The target is methyltransferase-like protein 5, from Metazoa.

Target sequence: MESSFGDLQGKVVADLGCGCGMLAIGTVMMGATVAFGFDIDGEALQICQENLEELEVPAIELIQTDVKLLGGDQSKFHKFFDTVVLNPPFGTKHNHGSDMEFLKVALDISKTAVYSLHKTATRSHIVKKAADWGVKMKVLAQLRYDLPSTYKFHKKKSIDIEVDFIRFSHK

Starting binder, a minibinder: SRRRRQRRRLERIFSRRGARVEPQENPALVNIRFPNGPVLAVLLSEESDDPQIMVAGPNVRLV

Predicted starting complex, target first:
């Protein structure tokens, strides 16, 4: 018997690195009570605000901050959100350490669940970290992204990335 | 089925904002295309009444 996750309807949600806000918007449209979009990039948040106005989506709060500052036992956001979603841009220049820092922050500030995308190639590392942190994980799907490159007008090459869509949950 | 109910729910919810729910080759994944261009990919479930949202460009597929 598989239980319903129930992680959006009626819940308080955080979107870490929200960018132009489409994931946060999606969560509210799916029934979240409120979503908080966190991003360090003020221009991305301005675009997000324009999207909220154009789509007439209520109940989204935008906060400009370094996401790494939200974590830790003494954070005012410690275990504050029911659900945290991560949608890291695969085109950014980050190593695995940055991914894991964001995931750890998400776990610190969530009461119930974290949804995140990770390259499939890193799955064994993710499994080890989840065990070390004492959280459950379930790979919900394996996805293939065909991401356009900034070089696309001069090359026909796309970036083909396999990622895991993972739900982490507290015991 | 649960996936069919989930697709109908998504259509009801997102059509009010002018978005379209678009099928993919694999019926467990749908795209929601907004009129200003963005796409949300949503994973449908046979194990839950709640679909799971992910942000994806128009070129994401299930493996």
């Amino acid at each position: 018997m598989e239980s319903s996750f129930g992680d959006l309807q009626g819940k308080v949600v955080a979107d870490l690195g929200c960018g132009c806000g489409m994931l946060a918007i999606g969560t509210v449209m799916m029934g979240a009570t409120v979503a908080f979009g966190f991003d360090i990039d003020g221009e991305a948040l301005q675009i997000c605000q324009e999207n909220l106005e154009e789509l007439e989506v209520p109940a989204i709060e935008l906060i400009q901050t370094d996401v790494k500052l939200l974590g830790g036992d003494q954070s005012k956001f410690h275990k504050f959100f029911d659900t945290v979603v991560l949608n890291p841009p695969f085109g950014t220049k980050h190593n695995h350490g940055s991914d894991m820092e964001f995931l750890k922050v998400a776990l610190d500030i969530s009461k119930t669940a974290v949804y995140s995308l990770h390259k499939t190639a890193t799955r064994s590392h993710i499994v080890k970290k989840a065990a070390d942190w004492g959280v459950k994980m379930k790979v919900l799907a394996q996805l293939r992204y065909d991401l356009p490159s900034t070089y696309k007008f001069h090359k026909k090459k796309s970036i083909d990335i396999e990622v895991d869509f993972i739900r982490f949950s507290h015991k | 089925s649960r996936r069919r109910r989930q697709r109908r729910r998504l259509e009801r919810i997102f059509s009010r904002r002018g978005a379209r729910v678009e099928p993919q080759e694999n019926p467990a994944l749908v795209n929601i295309r907004f009129p200003n261009g963005p796409v949300l990919a949503v994973l449908l479930s046979e194990e839950s009444d709640d679909p799971q949202i992910m942000v994806a460009g128009p070129n994401v597929r299930l493996v």

No laboratory measurements were used here: the structures and the effects on binding are all computational predictions.

## Trial 1: R17H + Q52A + V60F + V63R

The starting design was the first baseline. Against it, these four mutations together were predicted to make almost no difference to binding, and the baseline was kept.

R17, in the binder's first helix, had packed on target M29 and hydrogen-bonded through its side chain to the backbone of target L55 and E56. H17 kept M29 and the L55 bond but lost the one to E56. Q52, on strand 4, had made only marginal contact, and A52 did no more. On strand 5, F60 kept V60's contacts with target L143 and Y145 and added L117 and V163. At the binder's end, R63 kept the backbone pairing with target Q142 and gained a salt bridge with target E162, but its charge also sat near that of target R144. Gains and losses may have cancelled out, though the set cannot show which mattered.

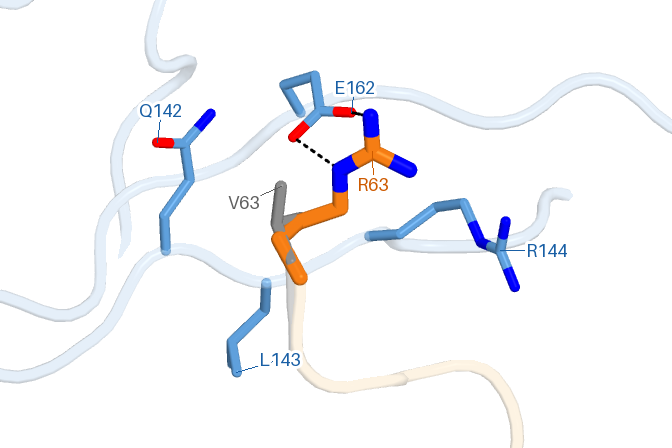
Close-up of V63R, with the old side chain in gray, the new one in orange and target residues Q142, L143, R144 and E162 in blue. In every panel, a dashed line is a polar contact in that particular model; the text goes by what most predictions agree on, which may be fewer bonds.

## Trial 2: I13L + F14M + F34Y + R61Q

This combination was predicted to bind worse than the baseline, which stayed in place.

Two of the mutations were in helix 1. I13 had packed on target M29, whereas L13 only grazed it; F14 had covered target M29 and M30, and M14 kept just M29. On strand 2, Y34 held F34's contacts with target M22, M29 and L55, added I25, and hydrogen-bonded to the backbone of M22 and G26. On strand 5, Q61 kept the backbone pairing with target R144 but lost the side-chain packing there. The unchanged R17 also lost its bond to the L55 backbone. One possible reading is that weaker nonpolar packing from the helix outweighed the tyrosine's new polar contacts.

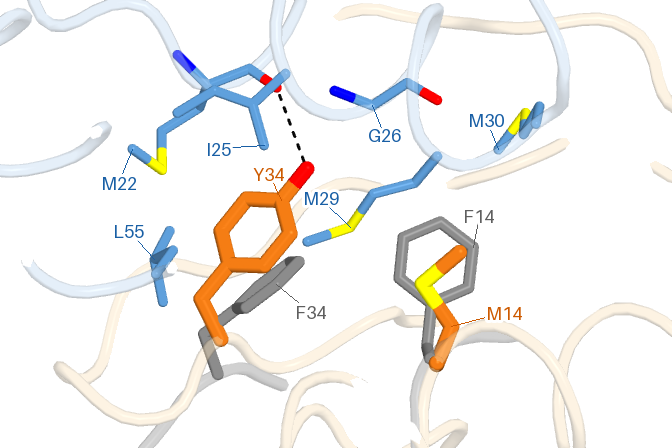
Close-up of F34Y and F14M with target residues M22, I25, G26, M29, M30 and L55.

## Trial 3: F34V + V55I

The pair was strongly disfavored by the calculation, and the baseline did not change.

In the baseline, F34 on strand 2 packed on target M22, M29 and L55, while V55 on strand 4 packed on target N87. With both mutations in place, the binder's predicted position was too uncertain for its new contacts to be read. Valine is much smaller than phenylalanine, so it may have filled the space beside those target side chains poorly. V55I was a milder change in size, but the two were not tested apart.

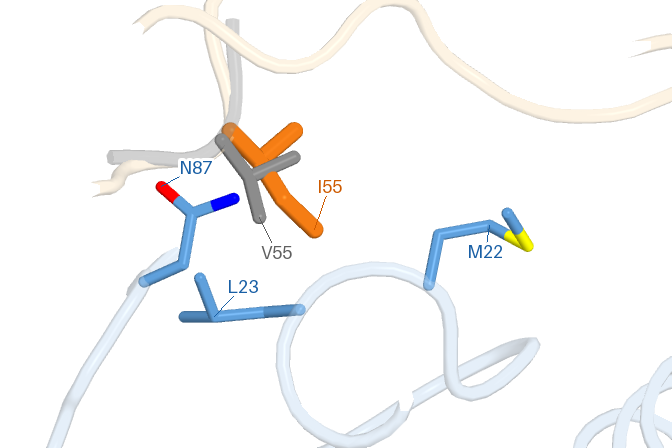
Close-up of V55I with target residues M22, L23 and N87.

## Trial 4: F14G + L43I + L62M + V63A

Predicted affinity was far lower with these four mutations, so the baseline carried on unchanged.

F14 had packed on target M29 and M30 from helix 1. L43, on strand 3, had only brushed target L140 and A141. L62, on strand 5, had packed on target L143, and V63 had covered target Q142, L143 and R144 while pairing with Q142 through its backbone. The modelled complex was again too uncertain to show what replaced these contacts. F14G is a plausible contributor, since glycine has no side chain with which to cover the two methionines, but the group gives no proof of that.

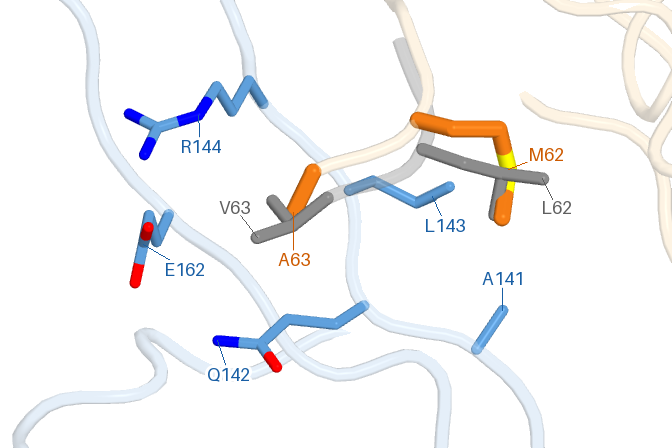
Close-up of V63A and L62M with target residues A141, Q142, L143, R144 and E162.

## Trial 5: I53L + M54L

These neighboring mutations on strand 4 were predicted to improve binding, and the design carrying both became the new baseline.

I53 had packed on target L8 and M30. L53 kept both and also reached target G26 and T27. L54 held the same two partners as M54, target L143 and F165. Elsewhere, F14 gained contact with target G26, while N59 lost its side-chain bond to the backbone of target D146 but kept its backbone pairing there. The broader nonpolar contact at 53 probably helped, but the two leucines arrived together and share the credit.

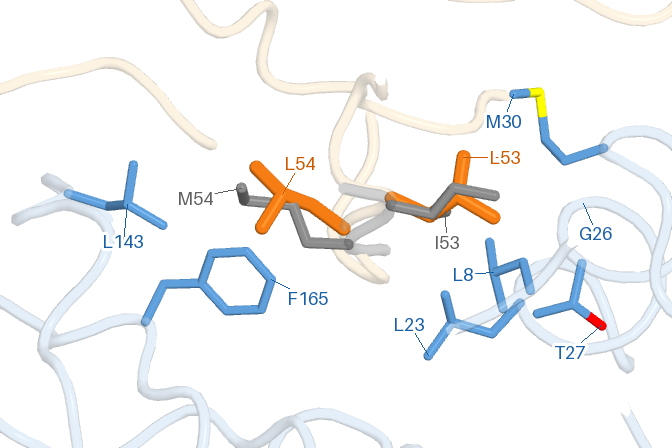
Close-up of I53L and M54L with target residues L8, L23, G26, T27, M30, L143 and F165.

## Trial 6: P35V

This single mutation was predicted to impair binding, and the baseline from trial 5 remained.

P35 sits in the loop between strands 2 and 3, where it had packed on target L55. V35 kept no lasting contact with the target. Two helix residues were affected as well: F14 lost target G26, and R17 lost its hydrogen bond to the backbone of target E56. Valine is nonpolar too, so polarity does not explain the result; the lost contact with L55 probably accounts for part of it.

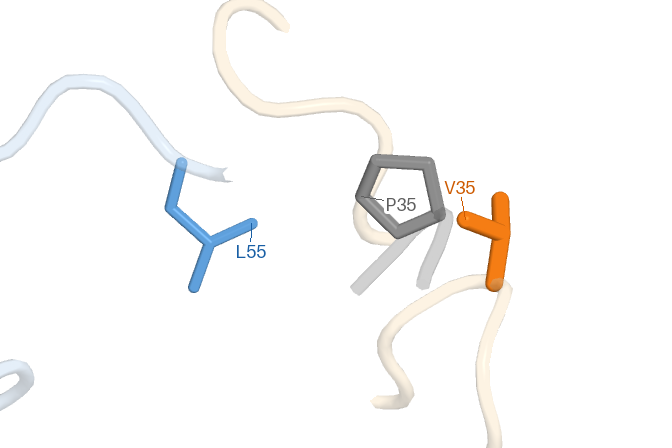
Close-up of P35V with target residue L55.

## Trial 7: R17F + P35I + V60Y + L62H

Together, these mutations were predicted to bind far worse, and the baseline was retained.

F17 still packed on target M29 but gave up R17's hydrogen bonds to the backbone of target L55 and E56. I35 made no steady contact, leaving target L55 without P35's packing. Y60 did the opposite, keeping target L143 and Y145 and adding F90, L117 and V163. H62 only skimmed target A141, Q142 and L143, where L62 had packed firmly on L143. N36 also lost its hydrogen bond to target N51. Histidine is more polar than leucine and may have suited L143 less well. Whatever the cause, the larger contact made by Y60 did not rescue the set.

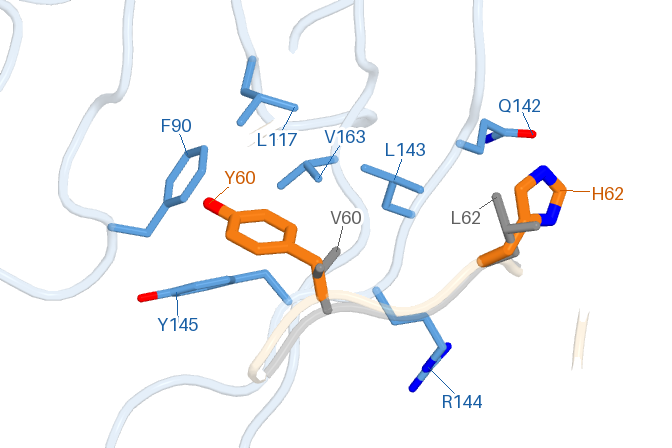
Close-up of V60Y and L62H with target residues F90, L117, Q142, L143, R144, Y145 and V163.

## Trial 8: R2F + R9H + L43N + N59T

The calculation heavily disfavored this group, so the baseline was not replaced.

R2 and R9 are both in helix 1; R2 had no steady contact with the target, and R9 had only a slight one with target Q9 and M30. The other two positions were more engaged. L43, on strand 3, packed on target A141 and F165, and N59, in the loop before strand 5, paired with target D146 backbone to backbone. The new complex was not predicted confidently enough to follow these contacts. A polar asparagine beside A141 and F165 is a likely liability, though the other mutations may have contributed.

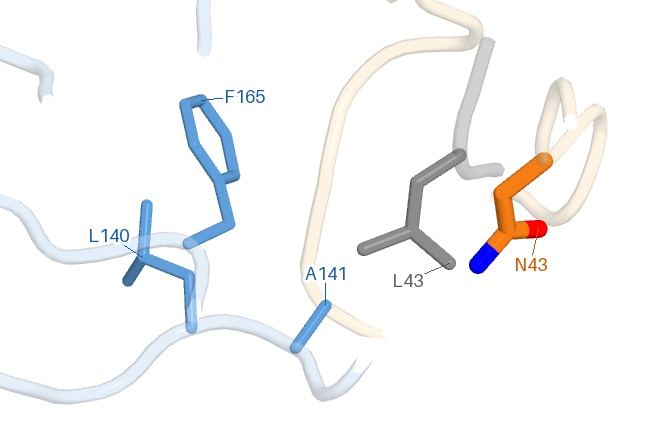
Close-up of L43N with target residues L140, A141 and F165.

## Trial 9: R17L

On its own, this mutation left predicted affinity about level with the baseline, which was kept.

R17 had hydrogen-bonded to the backbone of target L55 and E56 and packed on target M29. L17 lost both bonds, stayed on M29, and gained packing on target L55 and V57. The unchanged F34 lost its contact with M29. Leucine seems to have exchanged polar contacts for nonpolar ones of similar predicted value.

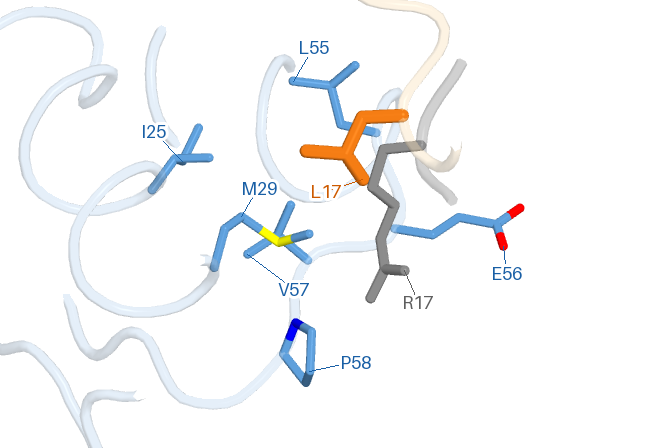
Close-up of R17L with target residues I25, M29, L55, E56, V57 and P58.

## Trial 10: Q52M + V63W

The two mutations were predicted to diminish binding, and the baseline stood.

On strand 4, M52 packed on target L140 and F165, just as Q52 had. W63 kept V63's packing on target Q142, L143 and R144 and added E162, but the backbone pairing with Q142 disappeared. P35 also lost its contact with target L55. The lost pairing may have cost more than the larger aromatic side chain gained, although M52 cannot be ruled out as a cause.

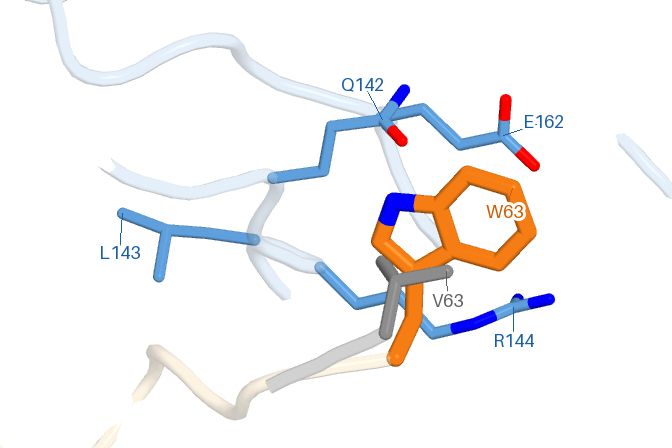
Close-up of V63W with target residues Q142, L143, R144 and E162.

## Trial 11: P38R

This lone mutation on strand 3 was predicted to boost binding, and it was carried forward into a new baseline.

P38 had packed on target M22. R38 kept that contact and added target C20, while no other contact changed noticeably. Because nothing else was mutated, the predicted gain belongs to P38R. The likely reason is size: arginine's longer side chain can cover more of the target than proline can.

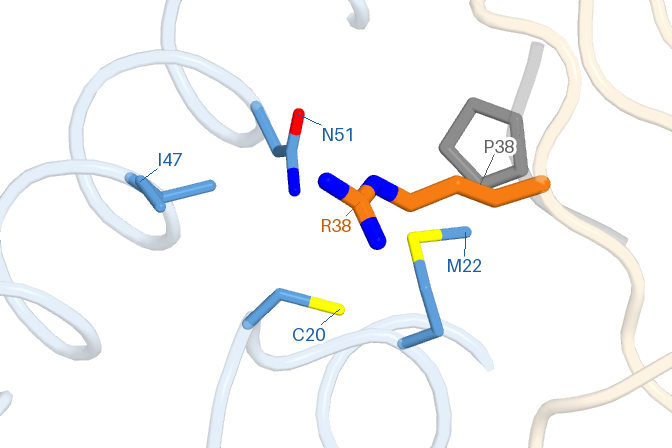
Close-up of P38R with target residues C20, M22, I47 and N51.

## Trial 12: I13D + N31L

Predicted binding was far worse with this pair, and the baseline kept R38 along with I13 and N31.

I13, in helix 1, had packed on target M29; D13 hardly touched it. Residue 31, on strand 2, made no steady contact with the target as either asparagine or leucine. The unchanged D50 lost its hydrogen bond to target S4. A charged aspartate is a poor partner for a nonpolar methionine, which may explain some of the drop, but these few changes seem small for so large an effect.

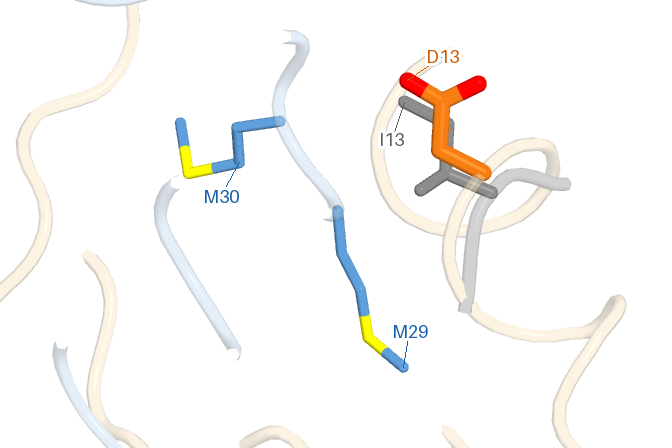
Close-up of I13D with target residues M29 and M30.

## Trial 13: I13F + R17I + E47T + V60A

This set was also predicted to bind far worse, leaving the baseline as before.

F13 kept target M29 and added M30. I17 kept M29 but lost R17's hydrogen bonds to the backbone of target L55 and E56. In the loop before strand 4, T47 packed on target M1, where E47 had made only light contact with target S3 and K138. A60 kept target Y145 but lost L143. F34 also lost its contact with M29. Alanine's small side chain probably left strand 5 with less nonpolar cover, but its share of the loss is unknown.

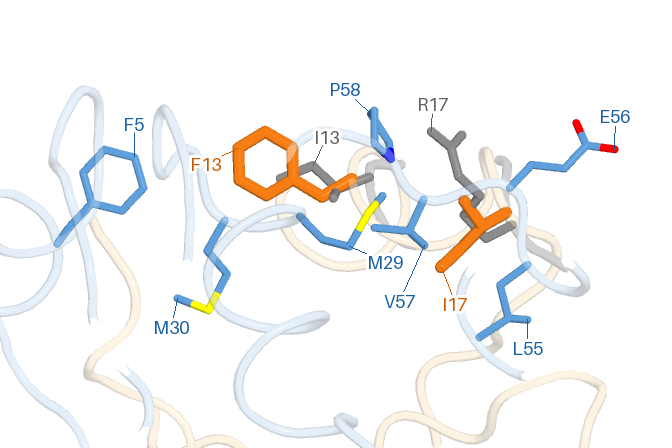
Close-up of R17I and I13F with target residues F5, M29, M30, L55, E56, V57 and P58.

## Trial 14: R9F + F34M + L43I + R61A

Predicted affinity was much lower for this combination, and the baseline was left alone.

F9 lost even the faint contact R9 had made. M34 stayed on target M22, M29 and L55 but lost I25. I43 kept target F165 and lost L140 and A141. R61 had formed salt bridges with target D146 and D160 and packed on target R144; A61 kept only the backbone pairing with R144. F14 also lost target G26. Losing the salt bridges is one reasonable explanation, because alanine has no charge to offer the two aspartates, but all four positions had changed.

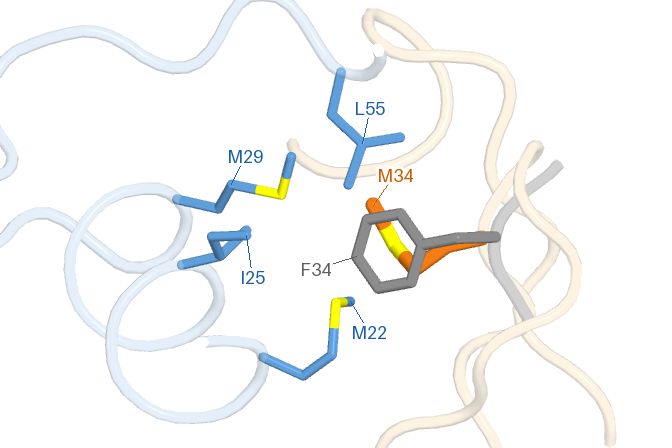
Close-up of F34M with target residues M22, I25, M29 and L55.

## Trial 15: I13D + Q24T + N31L + Q52I

The calculation favored this combination over the baseline, and all four mutations were carried forward.

D13 again only grazed target M29, and residues 24 and 31 had no steady contact before or after. At position 52, Q52 had hydrogen-bonded to target Y115 and packed on target F165; I52 gave up the bond and packed on target L140 and F165. L40 gained target M22, while L43 lost L140 and A141.

Trial 12 had tested I13D + N31L against the same baseline, with a far worse result. What differed here was Q24T + Q52I. Since residue 24 did not touch the target, the nonpolar isoleucine beside L140 and F165 is the likelier source of the gain, but it was never tested alone.

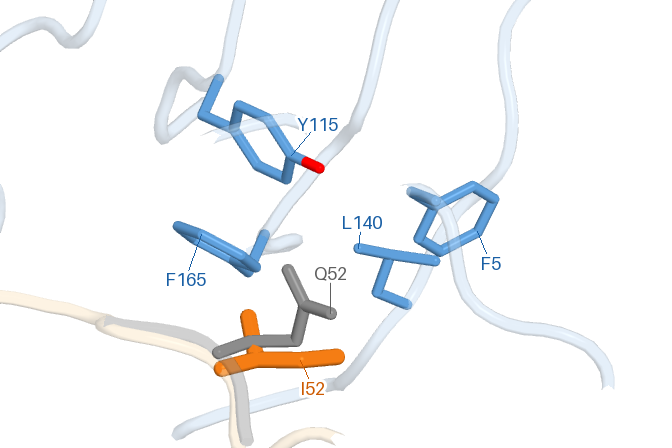
Close-up of Q52I with target residues F5, Y115, L140 and F165.

## Trial 16: R17K + L53V

These mutations were predicted to impair binding severely, so the baseline from trial 15 was kept.

K17 still packed on target M29 and bonded to the E56 backbone, but it lost the bond to the L55 backbone and the packing on target E56 and V57. V53 kept target L23, G26 and M30 and lost T27. F34 lost target I25, and L40 lost L23. Valine is smaller than leucine, which may explain the reduced contact at 53, but the mutations cannot be separated.

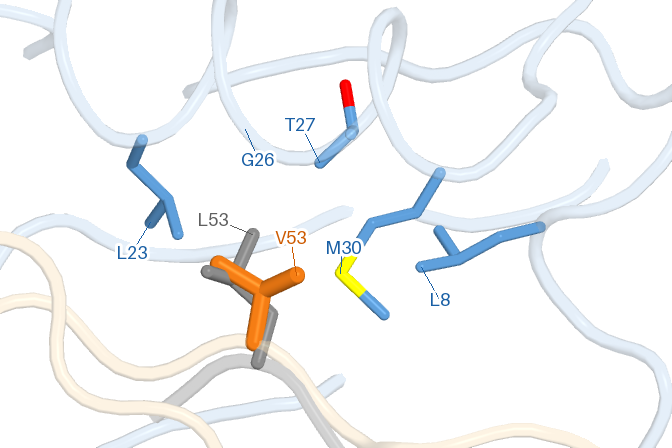
Close-up of L53V with target residues L8, L23, G26, T27 and M30.

## Trial 17: L40Y + I52W + L53K + L54W

This group was predicted to bind far worse, and the baseline was unchanged.

L40, on strand 3, had packed on target M22 and L23. On strand 4, I52 had covered target L140 and F165, L53 had covered L23, G26, T27 and M30, and L54 had covered L143 and F165. No trustworthy placement emerged for the mutated binder, so its contacts cannot be compared. Lysine's charge is a poor match for the largely nonpolar surroundings of residue 53, and the two tryptophans may have been too bulky.

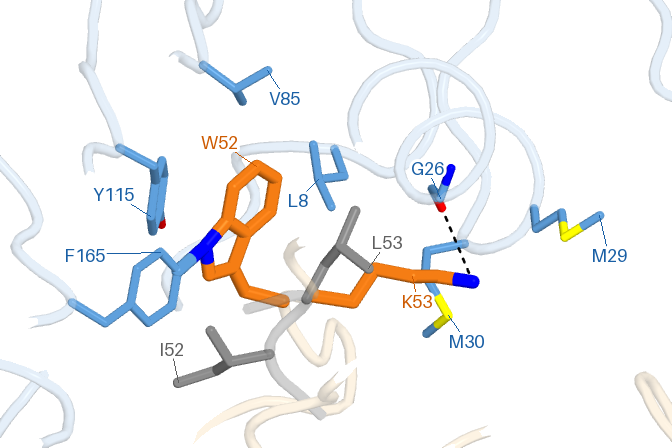
Close-up of I52W and L53K with target residues L8, G26, M29, M30, V85, Y115 and F165.

## Trial 18: N36S

This single mutation was predicted to bind far worse, and the baseline was not replaced.

N36, in the loop between strands 2 and 3, had hydrogen-bonded to target N51 and packed on target L55. S36 lost both and only touched the edge of target E54. R17 lost packing on target E56, F34 lost I25, and L40 lost L23. Serine's side chain is shorter than asparagine's and probably could not make the same contacts.

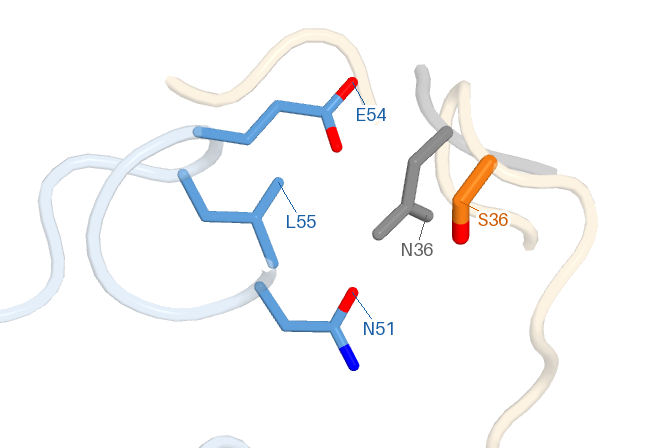
Close-up of N36S with target residues N51, E54 and L55.

## The final design

The best design was therefore the baseline set in trial 15. It differs from the start by I13D + Q24T + N31L + P38R + Q52I + I53L + M54L, and it is predicted to bind far better.

Final sequence: SRRRRQRRRLERDFSRRGARVEPTENPALVLIRFPNGRVLAVLLSEESDDPILLVAGPNVRLV

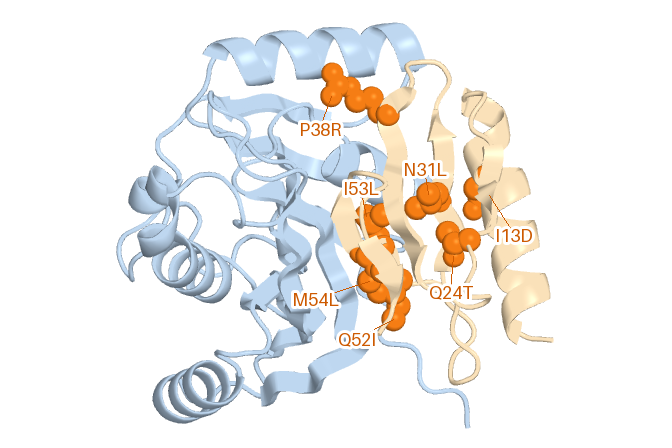
The whole final complex, with the target in pale blue, the binder in pale orange and the side chains that differ from the start as orange spheres.

## What this target wants from a binder

The predictions favor nonpolar side chains along strand 4. I52 and L54 pack on target L140, L143 and F165, while L53 covers L23, G26, T27 and M30. The steps that introduced these residues were favored, though always in company. Groups containing L53V, or L53K with two tryptophans, fared far worse.

Around target M22, M29 and L55, the predictions favor keeping F34, P35 and N36. Every group that altered F34 lost, P35V lost alone, and N36S lost heavily alone. Nearby, R38 is the clearest single gain. On the helix, F14 suits target M29 and M30, and both groups that replaced it did worse. Position 17 is more tolerant: leucine alone matched arginine, trading hydrogen bonds for nonpolar packing. Position 13 depends on its company, since aspartate appeared in both a much weaker design and the best one.

At the other edge, N59, R61 and V63 pair with the target through their backbones, and R61 adds salt bridges with target D146 and D160. Both groups that replaced R61 lost. At position 63, arginine was in a group that held level, while alanine and tryptophan were in groups that lost.

What to avoid, then, is a polar or charged side chain against the nonpolar patches, a smaller residue where F34 or N36 sits, and any assumption that more contact means better binding: Y60 touched more of the target in a design predicted to be far worse.